The starting design is a nanobody modelled with its three CDR loops against a mostly helical, largely hydrophobic face of its target, an anti-sigma factor antagonist from Myxococcales.

Target sequence: MDVQFEQNGGALVVTPRFKRLDAQAAATFRTAVGERVSGARLVVVSLAQVTFIDSSGLAALISVLKRIPAGGQLRLAHANSSVLSLLTLTRLDKVLPSFDTVDKALAG

Starting nanobody: QVQLVESGGGLVQPGGSLRLSCAASGSISGFFLVGWYRQAPGEQRESVASMILGDLIIYADSVKGRFTISRDNAKNTVALQMNSLKPEDTAVYYCHALSLSYRGKSQYWGQGTQVTVSS

This is the structural model for those sequences.
């Protein structure tokens, strides 16, 4: 499972390099990202390559959010319209702010 | 199919409390989200409280600190404790559940229970 990491100042940018954040990808994503976010105050997950997220993928994002230290944030970038609709339907848009680009997500 | 049945609505004075309960015919632990919506006359239905994956809780700003969502997996119920009620809380309250699976998305709604806060 290929997940790219980039440190950008005080933020960690996480880019899954796969199309589906589903049951097959969720556990590996959670593990790969979870260890890296324990020291981060801001994490941005770029969904530029992700076209599909299911309940397992949403649970993985929530798990990562919970591992970020208190006061920190998990922001999403490049979510497509289907993913944005799912975030709204699940109320996760209230706790996972979404931005058009990584640069916008970094600026807040 | 899943059926949701609300109870506990009624008439109460401002500052009072009510506890709503929602009984589900299927297991609530299998839902991605369970929660409560409300709709006042002439308004759109709005989310009041949501419990996601059994532990992440989101409240509407207007009810934070006054309302508490909880669930009882053994009794297969979701509850909404409503304290410090205000006239603007007057609405029909609906139990809501969302199922997400590889086969699709399904939403379930109860028939609603009236809450009236009036002096």
């Amino acid at each position: 499972m290929d997940v790219q990491f980039e440190q950008n100042g005080g933020a960690l940018v996480v880019t899954p390099r796969f199309k589906r954040l589903d049951a097959q990808a969720a556990a590996t994503f959670r593990t790969a990202v979870g260890e890296r976010v324990s020291g981060a105050r801001l994490v941005v997950v770029s969904l530029a390559q992700v076209t599909f997220i299911d309940s397992s993928g949403l649970a993985a994002l929530i798990s990562v959010l919970k591992r970020i230290p208190a006061g920190g944030q998990l922001r999403l970038a490049h979510a497509n319209s289907s993913v944005l609709s799912l975030l709204t339907l699940t109320r996760l848009d209230k706790v996972l702010p979404s931005f058009d680009t990584v640069d916008k997500a970094l600026a807040g | 199919q899943v059926q949701l049945v609300e109870s506990g609505g009624g008439l109460v004075q401002p500052g009072g409390s009510l506890r709503l309960s929602c009984a589900a015919s299927g297991s609530i632990s299998g839902f991605f989200l369970v929660g409560w919506y409300r709709q006042a006359p002439g308004e759109q239905r709005e989310s009041v409280a949501s419990m996601i994956l059994g532990d992440l809780i989101i409240y509407a700003d207007s009810v934070k600190g006054r309302f508490t969502i909880s669930r009882d997996n053994a009794k297969n119920t979701v509850a909404l404790q409503m304290n410090s009620l205000k006239p603007e809380d007057t609405a029909v309250y609906y139990c809501h559940a969302l199922s997400l699976s590889y086969r699709g998305k399904s939403q379930y709604w109860g028939q609603g229970t009236q809450v009236t806060v009036s002096s």

Numbering is sequential along each chain, with no antibody scheme. In CDR1, the binder's F32 and L33 meet at target T90. CDR2 stretches from target A59, I62 and K66 across to R91, L92, K94 and V95, while CDR3 lies against target S55, L86, L89 and T90. Every structure and outcome here reflects how a predictive model sees the interface, and none is a laboratory measurement. Each mutant is built from, and compared with, the best design so far, called the incumbent.

What happens with G to L at position 54, a CDR2 site that has no steady contact with the target?

Result: The substitution is predicted to be damaging. Leucine finds no lasting contact either, so it may cost the loop some of glycine's flexibility and return nothing.

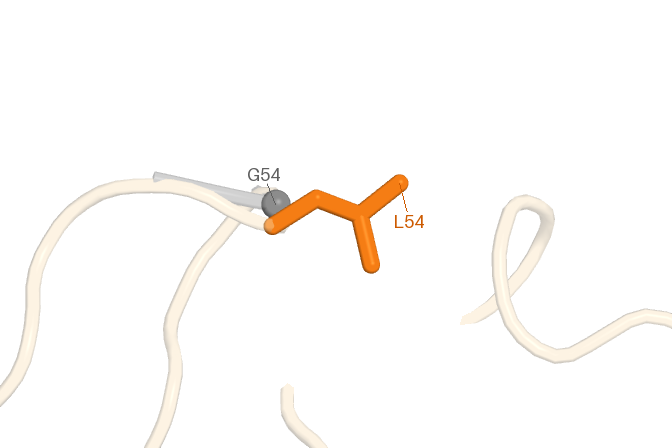
G to L at position 54, with no target residue near enough to draw; close-ups show old side chains in gray, new ones in orange and target residues in blue. These views use one predicted model apiece and draw its polar contacts as dashes; only those that persist from model to model count as bonds in the text.

How does the binder fare with F to D at position 32 and I to N at position 58? F32 sits among target S55, L58, T90 and L92, and I58 lies against target R91, K94 and V95.

Result: The pair is expected to reduce affinity sharply, and no reliable pose emerges. Both substitutions put polar groups where hydrophobic ones were packed, probably at a cost in lost hydration, but their effects cannot be separated.

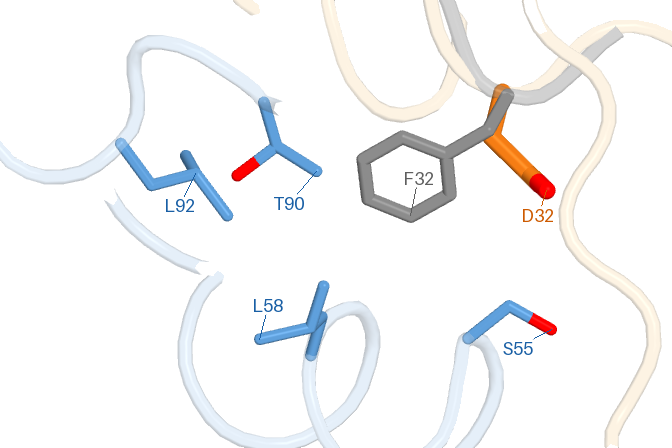
F to D at position 32 beside target S55, L58, T90 and L92, with the mutant laid onto the earlier design's pose.

What about I to E at position 58 alone, where isoleucine touches target R91, K94 and V95?

Result: This is predicted to be severely damaging, leaving the binder's placement uncertain. Although arginine and lysine are positive, their stems are hydrocarbon. The site seems to value packing against those stems and V95 more than an opposite charge.

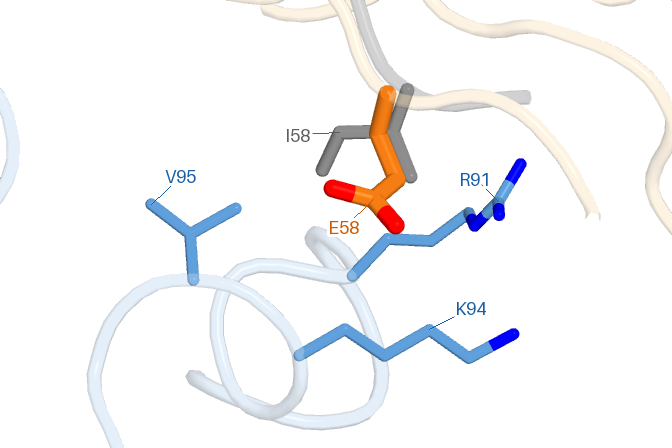
I to E at position 58, near target R91, K94 and V95.

Binder L56 rests against target I62. What follows from L to W at position 56?

Result: Affinity is expected to fall steeply, and the complex cannot be modelled with confidence. Tryptophan's rigid double ring may be too broad for the space beside I62.

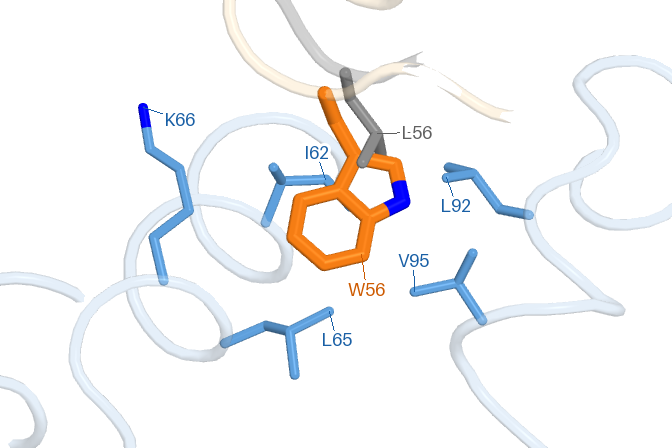
L to W at position 56, with target I62, L65, K66, L92 and V95.

What comes of F to M at position 32 together with L to R at position 33? F32 contacts target S55, L58, T90 and L92, while L33 contacts target T90 and R91.

Result: The combination is predicted to be highly damaging, with no dependable binding mode. Methionine lacks the flat ring, and arginine brings positive charge close to target R91. Either could be responsible.

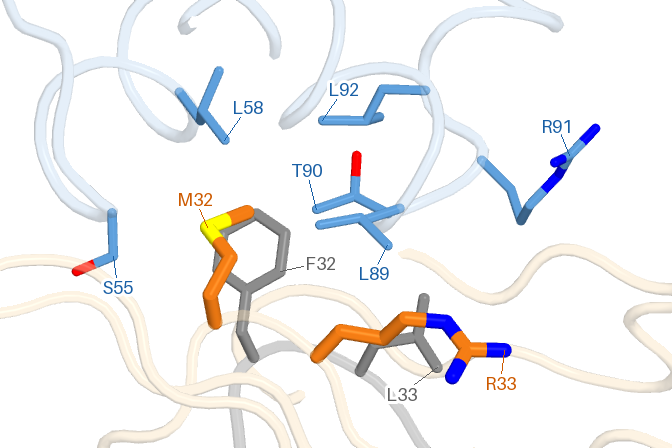
F to M at position 32 and L to R at position 33, with target S55, L58, L89, T90, R91 and L92.

Binder L53 leans on target A59. What is the effect of L to F at position 53?

Result: A large reduction in affinity is expected, and the mutant has no well-defined pose. Alanine's short side chain brings the binder close to the helix backbone, which may leave little room for a ring.

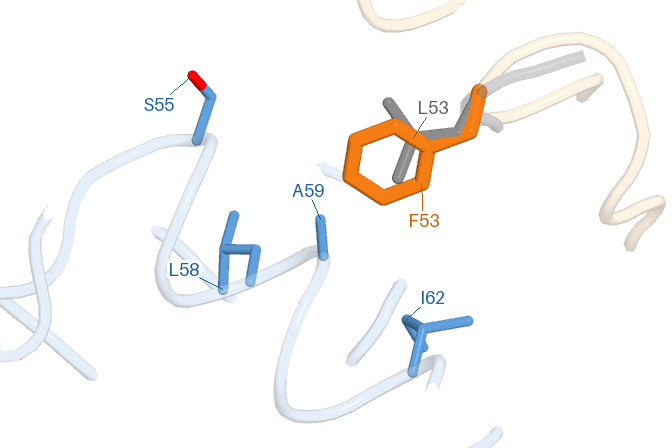
L to F at position 53, facing target S55, L58, A59 and I62.

In CDR3, L98 touches target L89 and T90. How does L to I at position 98 compare?

Result: The mutant is expected to reduce affinity. I98 keeps target L89 but loses T90. Isoleucine has the same atoms as leucine but branches nearer the backbone, which probably spoils the fit.

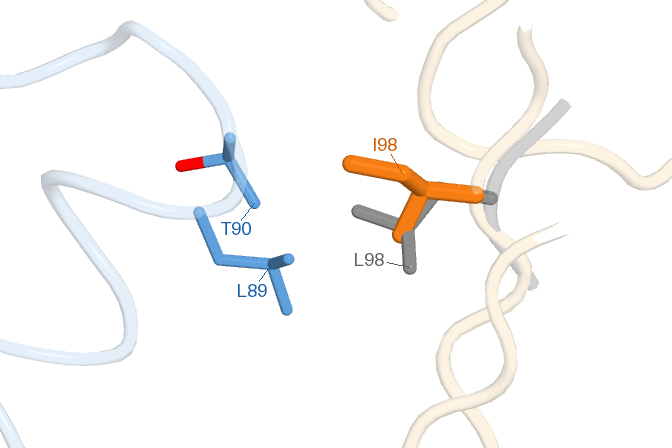
L to I at position 98, next to target L89 and T90.

What does L to M at position 100 do, given that leucine meets target S55 and L86?

Result: It is predicted to be tolerated, with about the same standing as the incumbent, and is not carried forward. M100 keeps both partners and also reaches target L58. The added contact may be offset by the cost of ordering a more flexible chain.

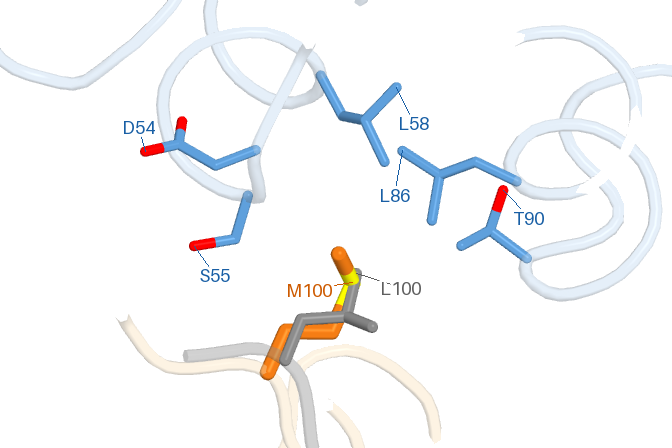
L to M at position 100, with target D54, S55, L58, L86 and T90.

Y102, also in CDR3, has no steady target partner. What happens with Y to S at position 102?

Result: The substitution is predicted to be advantageous, and this mutant becomes the incumbent. Serine makes no steady contact either, so the contacts do not explain the gain. An indirect effect on the loop is possible.

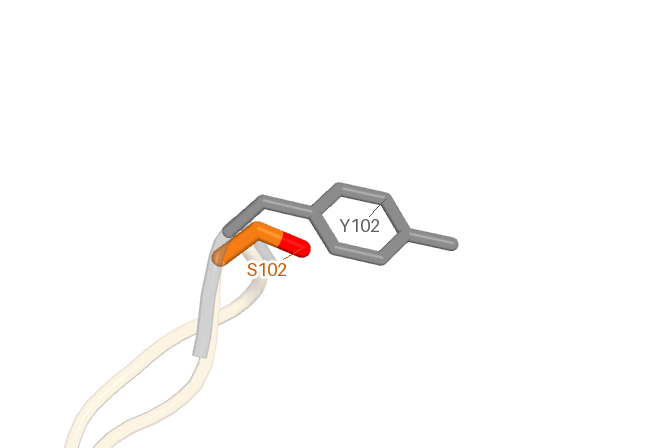
Y to S at position 102, where no target residue is close enough to be drawn.

How does the incumbent respond to F to Q at position 32, where the ring lies among target S55, L58, T90 and L92?

Result: Affinity is expected to drop heavily, and no trustworthy pose remains. Because position 32 changes alone here, the loss can be assigned to it. A flexible, polar amide probably cannot replace a ring nestled against leucines.

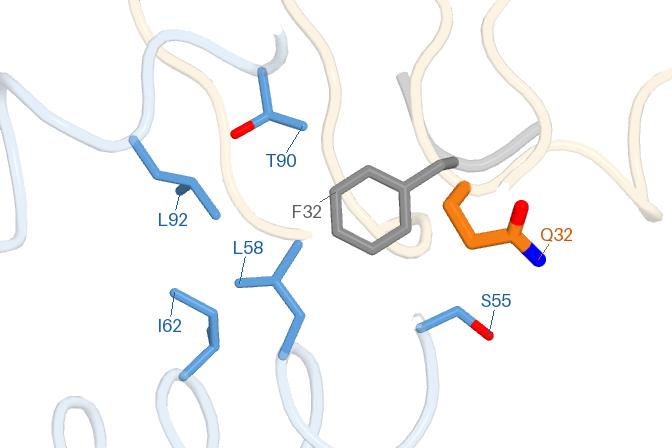
F to Q at position 32, surrounded by target S55, L58, I62, T90 and L92.

What about F to W at position 32 with I to E at position 52? F32 touches target S55, L58, T90 and L92, and I52 shares the L92 contact.

Result: Together they are predicted to be very damaging, and the binder's position is unresolved. The larger ring may crowd the site, or glutamate may be stranded against a leucine. This mutant cannot tell us whether tryptophan alone would fit.

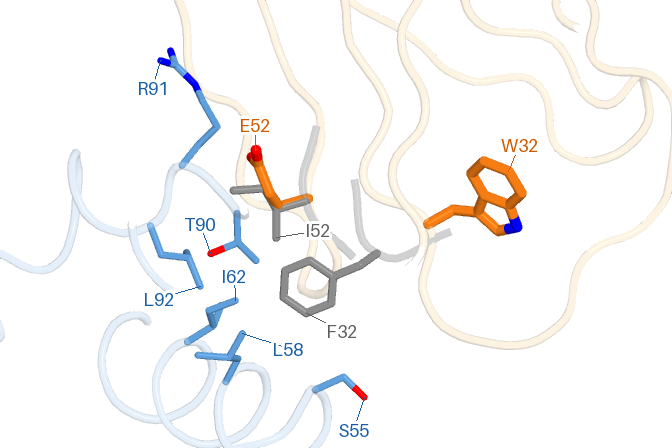
F to W at position 32 and I to E at position 52 near target S55, L58, I62, T90, R91 and L92, with the mutant laid onto the earlier design's pose.

What follows from L to Y at position 56, replacing the leucine beside target I62?

Result: Tyrosine is predicted to be tolerated, with no clear gain, so L56 stays. Y56 touches target I62, K66 and V95. Elsewhere, binder I58 loses target K94, and the framework residue S47 loses its hydrogen bond and packing with target R91. These changes may roughly cancel. A single ring evidently can be accommodated, where tryptophan seems too large.

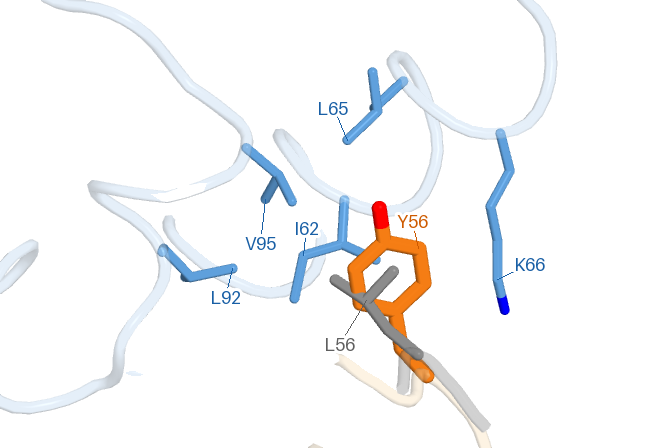
L to Y at position 56, with target I62, L65, K66, L92 and V95.

How does L to P at position 53 affect the binder, whose leucine contacts target A59?

Result: Proline is expected to reduce affinity greatly. It touches target I62 instead, and the backbone of binder G54 gains a hydrogen bond to target K66. However, binder D55 loses its salt bridge with K66, and S47 no longer rests against target R91. Proline's constrained backbone probably reshapes CDR2 unfavorably.

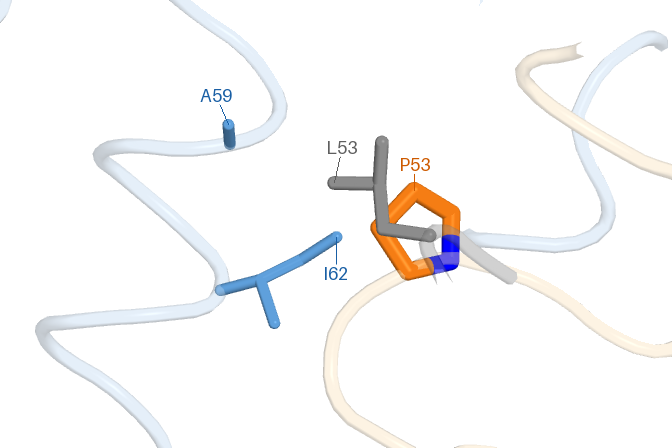
L to P at position 53, near target A59 and I62.

What is the outcome of L to Q at position 98, where leucine lies against target L89 and T90?

Result: The substitution is predicted to be strongly damaging, and no convincing pose is found. Taken with the isoleucine mutant, this suggests that the site needs both leucine's hydrophobicity and its shape.

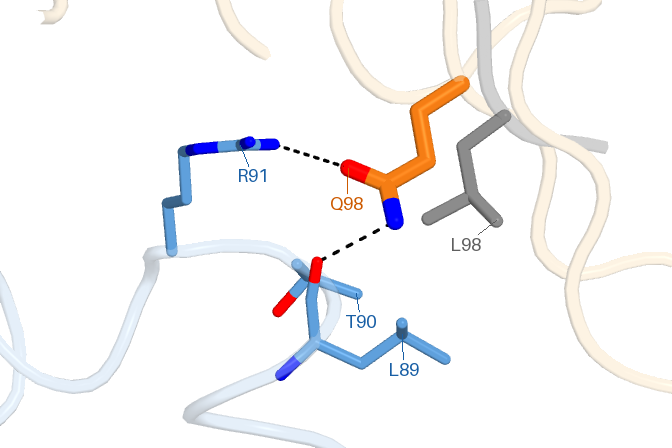
L to Q at position 98, with target L89, T90 and R91.

What happens when L to V at position 53 accompanies G to L at position 54? L53 touches target A59, while G54 has no steady partner.

Result: The pair is expected to enhance affinity, and both substitutions enter the incumbent. V53 only grazes target A59 and I62, but L54 now lies against target I62 and S63, and its backbone hydrogen-bonds to K66. Binder D55 gives up its salt bridge with K66. Since L54 without V53 was unfavorable earlier, the smaller neighbor may let it reach the helix. Valine is not tested alone, however, and the background now includes S102.

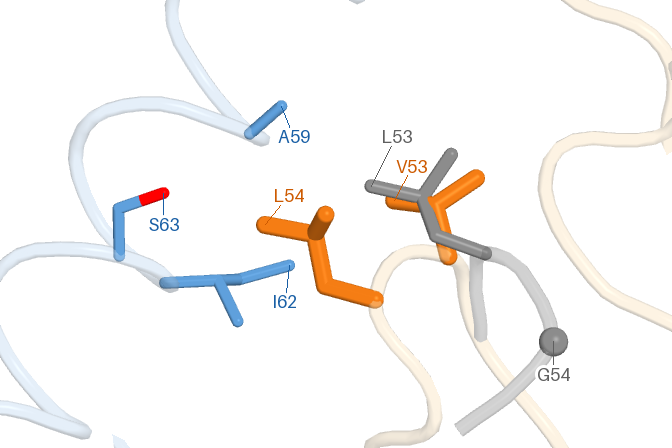
L to V at position 53 and G to L at position 54 near target A59, I62 and S63, with the old binder laid onto the new pose.

How do L to D at position 54 and L to I at position 100 fare together? L54 contacts target I62 and S63 and bonds to K66 through its backbone, while L100 meets target S55 and L86.

Result: This mutant is predicted to be seriously damaging. Binder D54 makes no steady contact, even with target K66 nearby, and I100 keeps target S55 but loses L86. Both sites shed hydrophobic packing, and either loss could account for the result.

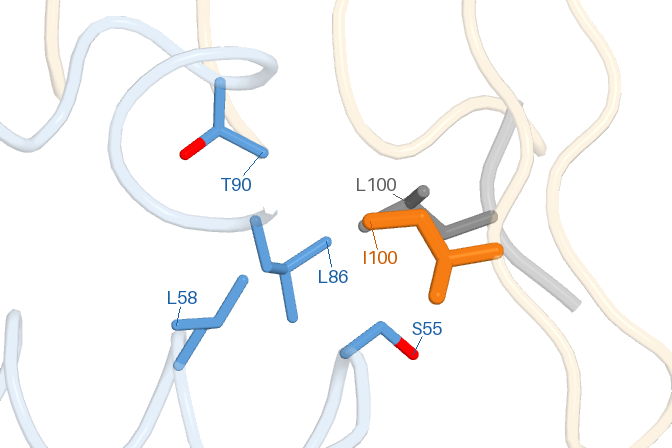
L to I at position 100, with target S55, L58, L86 and T90.

What about V to P at position 53 with L to V at position 54? V53 brushes target A59 and I62, and L54 engages target I62, S63 and K66.

Result: A large fall in affinity is expected. P53 has no steady contact, and V54 keeps target I62 and the backbone bond to K66 but loses S63. In CDR1, F32 loses target L92 and L33 loses target R91. A stiffer loop with shorter side chains may shift the whole binder, though neither substitution is isolated here.

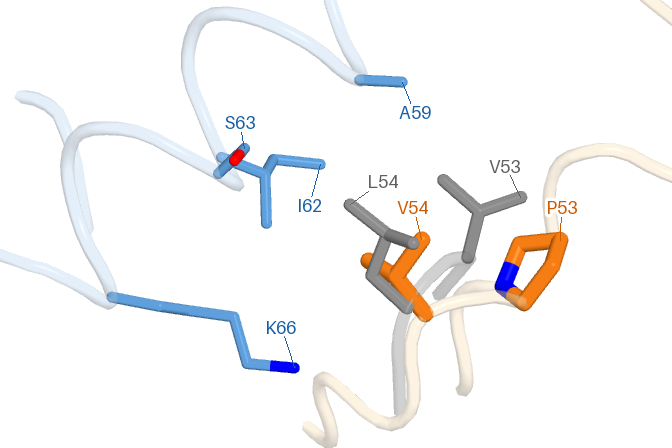
V to P at position 53 and L to V at position 54, with target A59, I62, S63 and K66.

In the incumbent, I52 only skims target I62, T90, R91 and L92. What does I to L at position 52 do?

Result: The substitution is predicted to be advantageous and is kept. L52 settles against target L92. Moving the branch farther from the backbone probably turns glancing contact into a closer fit.

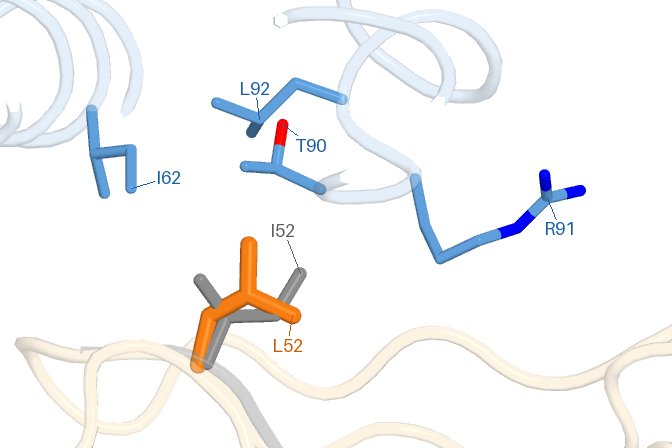
I to L at position 52, among target I62, T90, R91 and L92.

This mutant is the best design overall. It carries L52, V53, L54 and S102, has a confidently modelled interface, and is predicted to bind far better than the start.

Final nanobody: QVQLVESGGGLVQPGGSLRLSCAASGSISGFFLVGWYRQAPGEQRESVASMLVLDLIIYADSVKGRFTISRDNAKNTVALQMNSLKPEDTAVYYCHALSLSSRGKSQYWGQGTQVTVSS

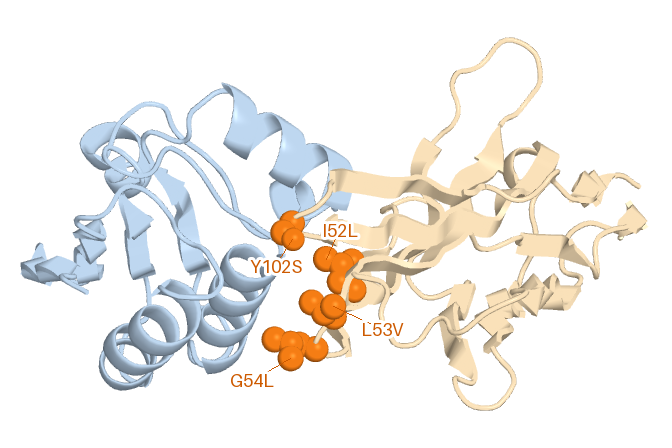
The whole final complex, with the target in pale blue, the binder in pale orange and side chains that differ from the start as orange spheres.

Against this target, the predictions favor closely fitted hydrophobic side chains. Binder F32 fills the site formed by target S55, L58, T90 and L92, with L33 and L52 alongside. I58 covers target R91, K94 and V95. In CDR3, leucine is preferred at position 98 against target L89 and T90, while position 100 accepts leucine or methionine beside target L86. Along the helix bearing target A59, I62 and S63, the favored arrangement pairs a small V53 with L54, with leucine or tyrosine at position 56. That arrangement does without the D55 salt bridge to target K66. Serine is favored over tyrosine at position 102, for reasons the contacts leave open.

The predictions argue against polar or charged replacements at positions 32, 58 and 98, even where an opposite charge lies nearby. They also disfavor phenylalanine or proline at position 53 and tryptophan at position 56. Hydrophobicity alone is not enough: leucine outperforms isoleucine at both 52 and 98, so the shape of each side chain needs to match its site.